# Mutating a minibinder against a PTS EIIA type-2 domain

The target surface at issue is a stretch of loops and helices where leucines and aromatic rings lie alongside several arginines. It belongs to a PTS EIIA type-2 domain-containing protein from Comamonadaceae, and the binder is a 65-residue miniprotein with two helices. All structures and binding outcomes described here come from computation, and none from experiment.

Target sequence: MRRFFYGVFTSGALKCSLSSGCDVFALDTLFLLDYTLDLRLDLSLRTWDELLDAVDACILDERRLGRGEVADRLRTRHRRQSPALGGGVALMNVEIRHLRRSRLLYLRTRAPVPMGSLQEAADIFVQLAAYPVSLRDRSLLEYLRNQLPQRPFLQELRACTSSATVQAMIERRLAPLGSGWLEPH

Starting binder: MKMTRREYIRKKKEIYRKIDETYDKLEAADANGGSGAEIERYDQQLEKLAKEMDRLIEEYDKSQQ

Predicted starting complex, target first:
Amino acid sequence: MRRFFYGVFTSGALKCSLSSGCDVFALDTLFLLDYTLDLRLDLSLRTWDELLDAVDACILDERRLGRGEVADRLRTRHRRQSPALGGGVALMNVEIRHLRRSRLLYLRTRAPVPMGSLQEAADIFVQLAAYPVSLRDRSLLEYLRNQLPQRPFLQELRACTSSATVQAMIERRLAPLGSGWLEPH
Amino acid sequence: MKMTRREYIRKKKEIYRKIDETYDKLEAADANGGSGAEIERYDQQLEKLAKEMDRLIEEYDKSQQ
């Protein structure tokens, strides 16, 4: 790990401070990969269809997308395989032809939503990849599949109660992807 | 020489300007009954620009190592 950055990383309005000679600047992985992060906390959703409608509602600003288009694409993608990763977390993904920019969504519901096959989740991540899908989209998706079901990650995430703390926590947990994207391990 | 964060942002903005311009042309062609060939050409331009973005990301990432 000769060139990886460690330490507290702050957004463009804040700066990492140097201390103990180990201070580093970490790349903001969402900035590197050109993703936006949208957060929806405290959702009162009870069903799979309500969840998909809530995802559709996050992208109403996309003028080239039809109402329900994203929901229908996600329904088709996950028809045969539940998006549940275990531990009450789910990861959905889909490629969208006329999406202008790739997006990562995090939705937290007040009660678990059924995911099929006796699975349920209250922490739902959605990766929407702008067409055409590229290395950045595949790398983020694979990283999320590995990281999201880990118990320490979920415990830390669930301890965050505001959008600001959730965003900071997610960005911090994504930092290793940015630091080692092109290098094994 | 290492690509700065400012240069990375500048290059990203240029790629997005081209993407937005190409989307605007595609939208205008679609609204005015443009041919399938014309629409396909704009789609191919968008694919090229997406690949340019991937290359820029790789270049910036490597320059930070």

Each round mutates the incumbent, the best design so far, and is compared with it.

## Round 1: E47L, D54N, I57Q

These mutations remove two acids from the binder's second helix and make Ile57 polar. The starting design has no reliable placement on the target, so the old residues have no known partners.

The variant ranks about level with the start, which remains the incumbent. It too lacks a dependable pose.

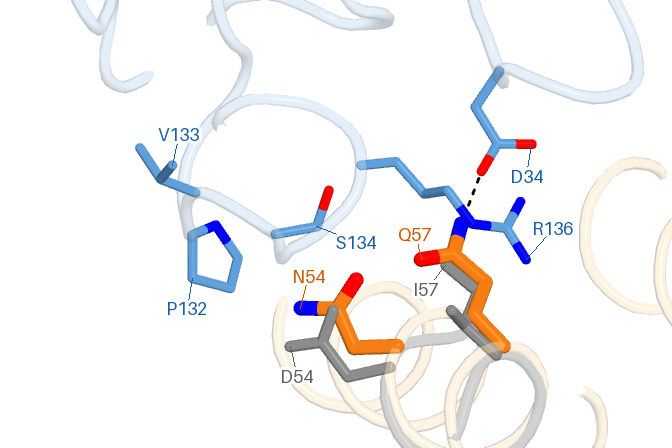
I57Q and D54N near target Asp34, Ser134 and Arg136, with the old binder overlaid on the new pose, old side chains in gray, new ones in orange and target residues in blue. Dashes in these pictures mark polar contacts in a single prediction; only those that persist from model to model count as bonds in the text.

## Round 2: I9M, A50W, Q65K

Binder Ile9 becomes a flexible methionine, Ala50 a bulky tryptophan and the terminal Gln65 a lysine. None has established contacts.

The combination is predicted to be damaging and is dropped. With neither design convincingly docked, contacts cannot say why.

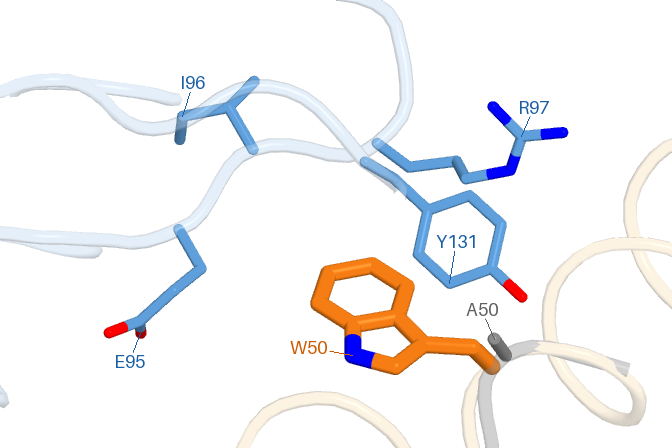
A50W near target Ile96, Arg97 and Tyr131, with the old binder overlaid on the new pose.

## Round 3: D20L

Asp20, on the binder's first helix and without an assigned partner, trades its charge for a hydrophobic side chain.

This variant underperforms in silico and is set aside. The cost belongs to D20L alone, but the uncertain pose hides its cause.

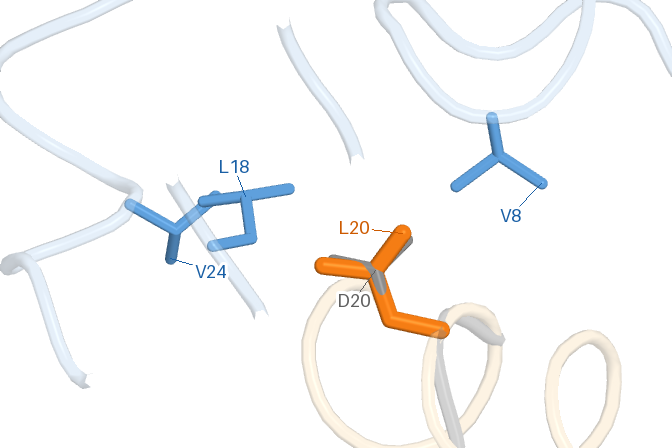
D20L near target Val8, Leu18 and Val24, with the old binder overlaid on the new pose.

## Round 4: D54N, I57V, Y60R

On the binder's second helix, Asp54 loses its charge, Ile57 shrinks and Tyr60 becomes basic. Their starting contacts are unknown.

The result ranks worse, so the starting design stays. Again there is no trustworthy interface to interpret.

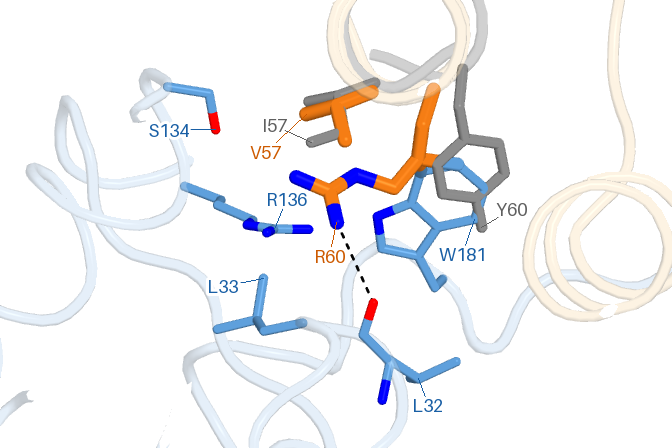
Y60R and I57V near target Leu32, Arg136 and Trp181, with the old binder overlaid on the new pose.

## Round 5: R5V, Y16F, D61M

Binder Arg5 and Tyr16 on the first helix and Asp61 on the second, all without defined partners, become more hydrophobic.

The variant is predicted to bind far more tightly and becomes the incumbent, now with a well-defined pose. Val5 rests against target Leu27, Phe16 against Asp34 and Arg101, and Met61 against Leu32, Trp181 and Leu182. Replacing charges beside greasy target residues plausibly helps, though this round cannot divide the credit.

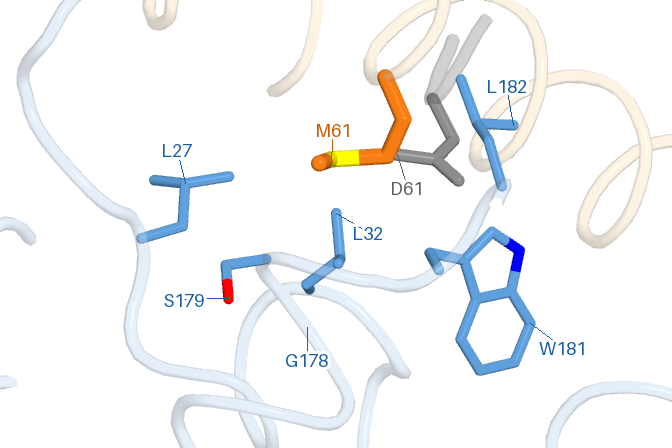
D61M with target Leu27, Leu32, Trp181 and Leu182.

## Round 6: Y23W, L46I, Q65L

Binder Tyr23 hydrogen-bonds to the backbone of target Arg97 and Tyr131 and lies against Arg100. On the binder's other helix Leu46 touches target Pro132, while the terminal Gln65 touches Leu182.

The trio ranks far worse and is discarded. The pose shifts, with Trp23 lying against target Arg64, His98, Leu99 and Arg100. Ile46 has no stable partner, and Leu65 stays on target Leu182. Binder Glu27 loses its salt bridge to target Arg64, and binder Asp54 its hold on Leu135. The larger ring or the reshaped side chain at 46 may displace the helices.

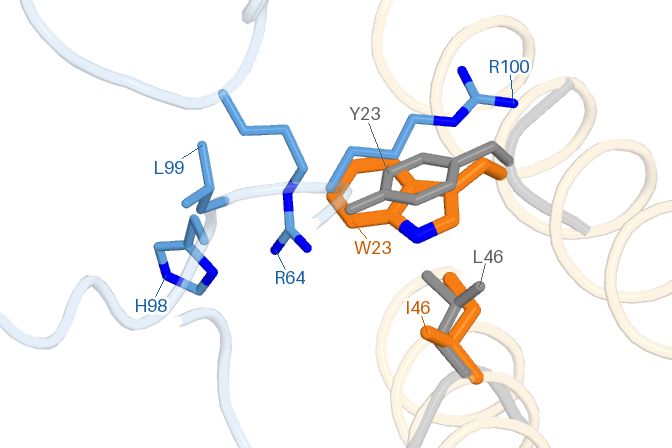
Y23W with target Arg64, His98, Leu99 and Arg100, with the old binder overlaid on the new pose.

## Round 7: K2F, D20L, Y60G

Binder Lys2 only grazes target Asp23. Binder Asp20 forms salt bridges with target Arg100 and Arg101, and binder Tyr60 covers Leu27 and Leu32.

These mutations are predicted to be severely damaging, and the incumbent stands. The variant has no reliable pose. Leucine cannot pair with arginines, and glycine both removes a ring and tends to weaken a helix, so either could be responsible.

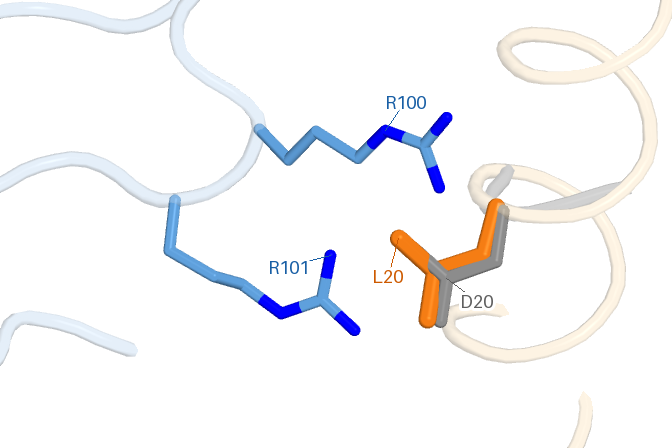
D20L with target Arg100 and Arg101, with the variant overlaid on the incumbent's pose.

## Round 8: M61D

Binder Met61, which nestles against target Leu32, Trp181 and Leu182, returns to its original aspartate.

Predicted binding is far weaker, so methionine stays. This single reversal erases the defined pose, showing that the incumbent depends on position 61. A carboxylate probably pays heavily for shedding water beside these nonpolar side chains.

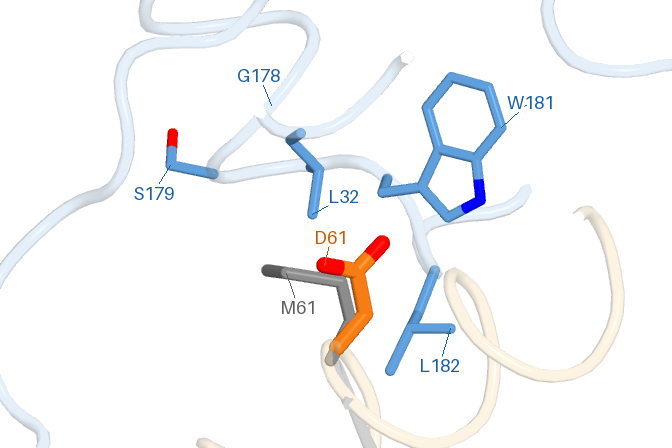
M61D with target Leu32, Trp181 and Leu182, with the variant overlaid on the incumbent's pose.

## Round 9: V5Q, Y23M, K62R

Binder Val5 touches target Leu27, and binder Lys62 touches Leu182. Binder Tyr23 lies on target Arg100 and bonds to the backbone of Arg97 and Tyr131.

The variant outperforms the incumbent in silico by a wide margin and replaces it. Gln5 meets target Phe31, Met23 lies on Arg100 and Tyr131, and Arg62 keeps the Leu182 contact. Binder Tyr8 moves from target Leu27 to Phe31, and binder Ile19 reaches Pro132.

The tyrosine's hydrogen bonds are evidently dispensable here. A flexible methionine may fit this site better than tyrosine or tryptophan, but no variant isolates it.

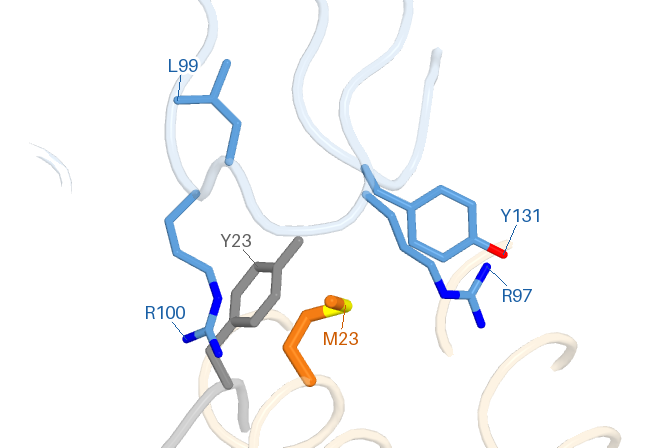
Y23M with target Arg97, Leu99, Arg100 and Tyr131.

## Round 10: I19R

Binder Ile19, a first-helix residue in contact with target Pro132, becomes a long, positively charged arginine.

The mutation is predicted to be advantageous and is carried forward. Arg19 hydrogen-bonds to the backbone of target Leu99, Arg100 and Tyr131. Its guanidinium group suits exposed carbonyl oxygens, and these bonds seem to outweigh repulsion from nearby target Arg101. Elsewhere, binder Gln5 gains a bond to the target's Phe25 backbone, while binder Met23 leaves Tyr131.

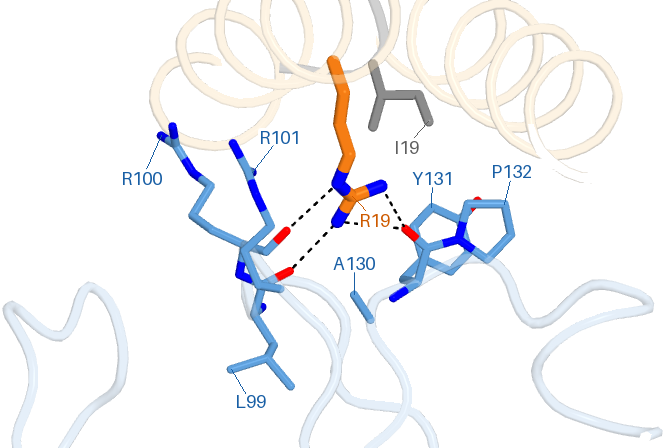
I19R with target Leu99, Arg100, Arg101 and Tyr131.

## Round 11: F16Y, D43T, L46P

Binder Phe16 lies against target Asp34 and Arg101. Binder Asp43 forms a salt bridge with target Arg97 and a hydrogen bond with Tyr131, and binder Leu46 covers Tyr131 and Pro132.

This set ranks much worse and is not kept. Tyr16 adds a hydrogen bond to target Asp34, but Thr43 scarcely reaches the old partners and Pro46 retains only Tyr131. Binder Glu27 and Asp30 also lose salt bridges to target Arg100 and Arg97, respectively. Lost charge pairing and a proline within a helix are both plausible causes.

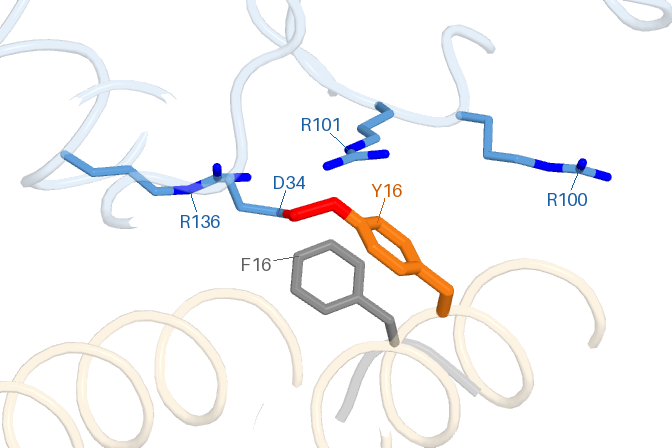
F16Y with target Asp34, Arg100, Arg101 and Arg136.

## Round 12: D24N, I57L, R62Y

Binder Asp24 pairs with target Arg64 and Arg100. Binder Ile57 touches target Leu32, Leu33, Arg136 and Trp181, and binder Arg62 touches Leu182.

The changes are predicted to be tolerated, with no clear gain, so the incumbent is retained. Asn24 hydrogen-bonds to the same arginines, Leu57 keeps its neighbors except Leu33, and Tyr62 still meets Leu182. Each substitute appears to do much of its predecessor's job.

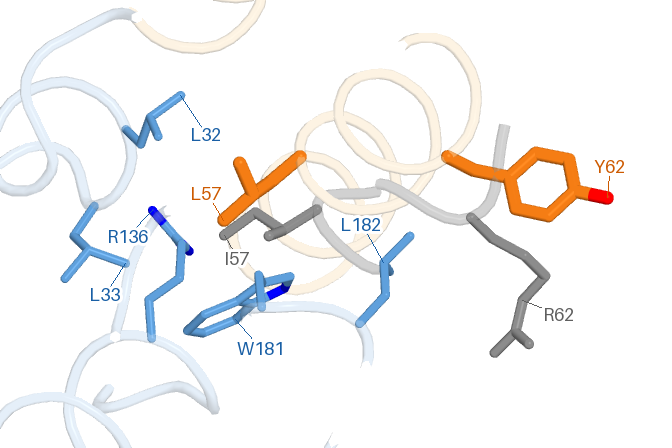
I57L and R62Y with target Leu32, Leu33, Arg136, Trp181 and Leu182.

## Round 13: K12M, L26M, D54E

Binder Lys12 forms a salt bridge with target Asp34 and bonds to the Phe31 backbone, while binder Leu26 leans on Arg97. Binder Asp54 hydrogen-bonds to target Ser134 and the backbone of Leu135 and Arg136.

The variant is predicted to bind far more weakly and is rejected. No dependable pose remains. Methionine cannot supply lysine's polar bonds, and glutamate may be too long for the aspartate's niche, but their effects cannot be separated.

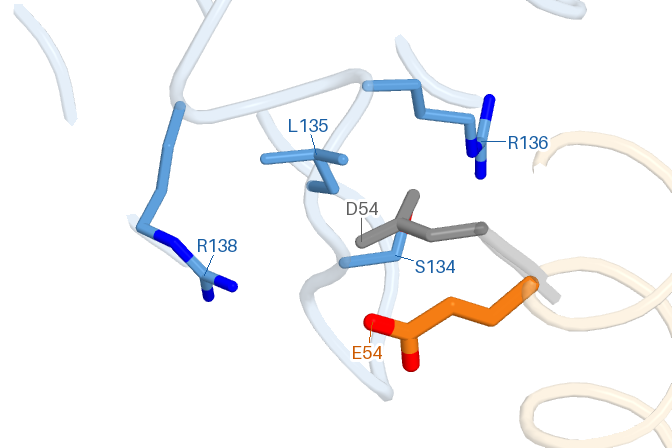
D54E with target Ser134, Leu135, Arg136 and Arg138.

## Round 14: R19F, D20N, E58P

Binder Arg19 bonds to the backbone of target Leu99, Arg100 and Tyr131. Binder Asp20 pairs with target Arg100 and Arg101, and binder Glu58 touches Leu182.

The design underperforms badly in silico, leaving the incumbent in place. Its placement is again uncertain. Phenylalanine's ring cannot replace arginine's hydrogen bonds, asparagine lacks a charge and proline may distort the second helix. Any of these could contribute.

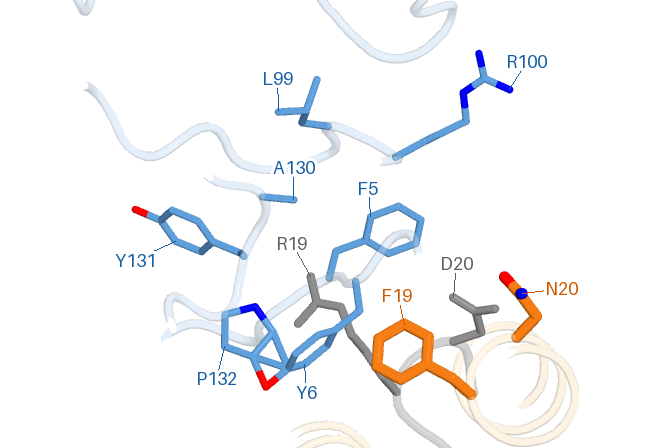
R19F and D20N with target Leu99, Arg100, Tyr131 and Pro132.

## Round 15: F16H, D30I, D54N

Binder Phe16 rests on target Asp34 and Arg101, and binder Asp30 pairs with Arg97 and bonds to His98. Binder Asp54 engages target Ser134 and the backbone of Leu135 and Arg136.

The variant ranks worse and is not adopted. His16 gains a hydrogen bond to target Asp34, Ile30 exchanges its polar partners for target Leu65, and Asn54 keeps only Ser134. The lost bonds at 30 and 54 probably outweigh the new one.

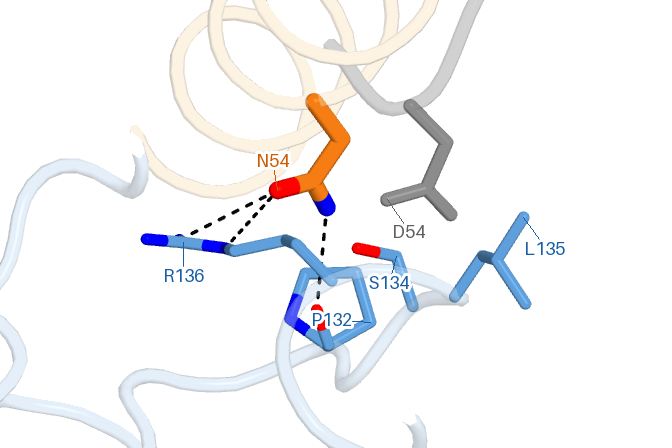
D54N with target Pro132, Ser134, Leu135 and Arg136.

## What the target wants from a binder

The best design is the incumbent from round 10. It carries R5Q, Y16F, I19R, Y23M, D61M and K62R, and ranks far above the start, with a confidently modelled interface.

Final binder: MKMTQREYIRKKKEIFRKRDETMDKLEAADANGGSGAEIERYDQQLEKLAKEMDRLIEEYMRSQQ

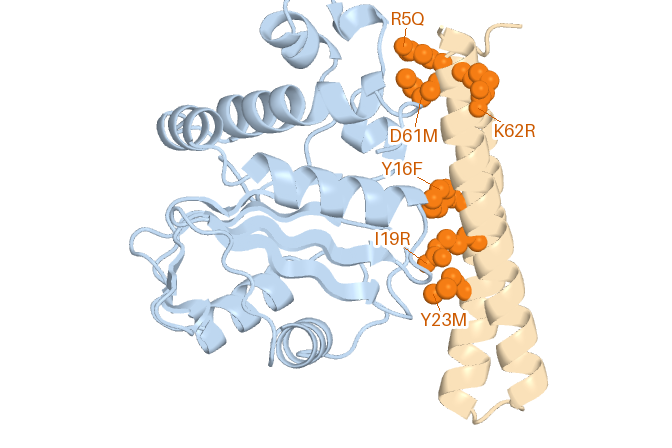
The final complex, with the target in pale blue, the binder in pale orange and side chains that differ from the start as orange spheres.

The predictions favor nonpolar cover for the target's Leu27, Phe31, Leu32, Trp181 and Leu182, supplied by binder Tyr8, Ile9, Ile57, Tyr60 and Met61. Methionine over aspartate at 61 is the clearest preference.

Around target Arg64, Arg97, Arg100 and Arg101, they favor acids at binder positions 20, 27, 30 and 43, while 24 appears to accept asparagine too. They also favor side chains that bond to the target's backbone: binder Arg19, whose benefit was tested alone, along with Lys12 and Asp54. Phe16, Met23 and Leu46 complete the binder's middle, although the evidence for them comes from combined mutations.

The predictions argue against an acid at binder position 61 and, less directly, against proline or glycine in the contacting helices, tryptophan at 23, and stripping away salt bridges. An added hydrogen bond at 16 does not make up for losses elsewhere.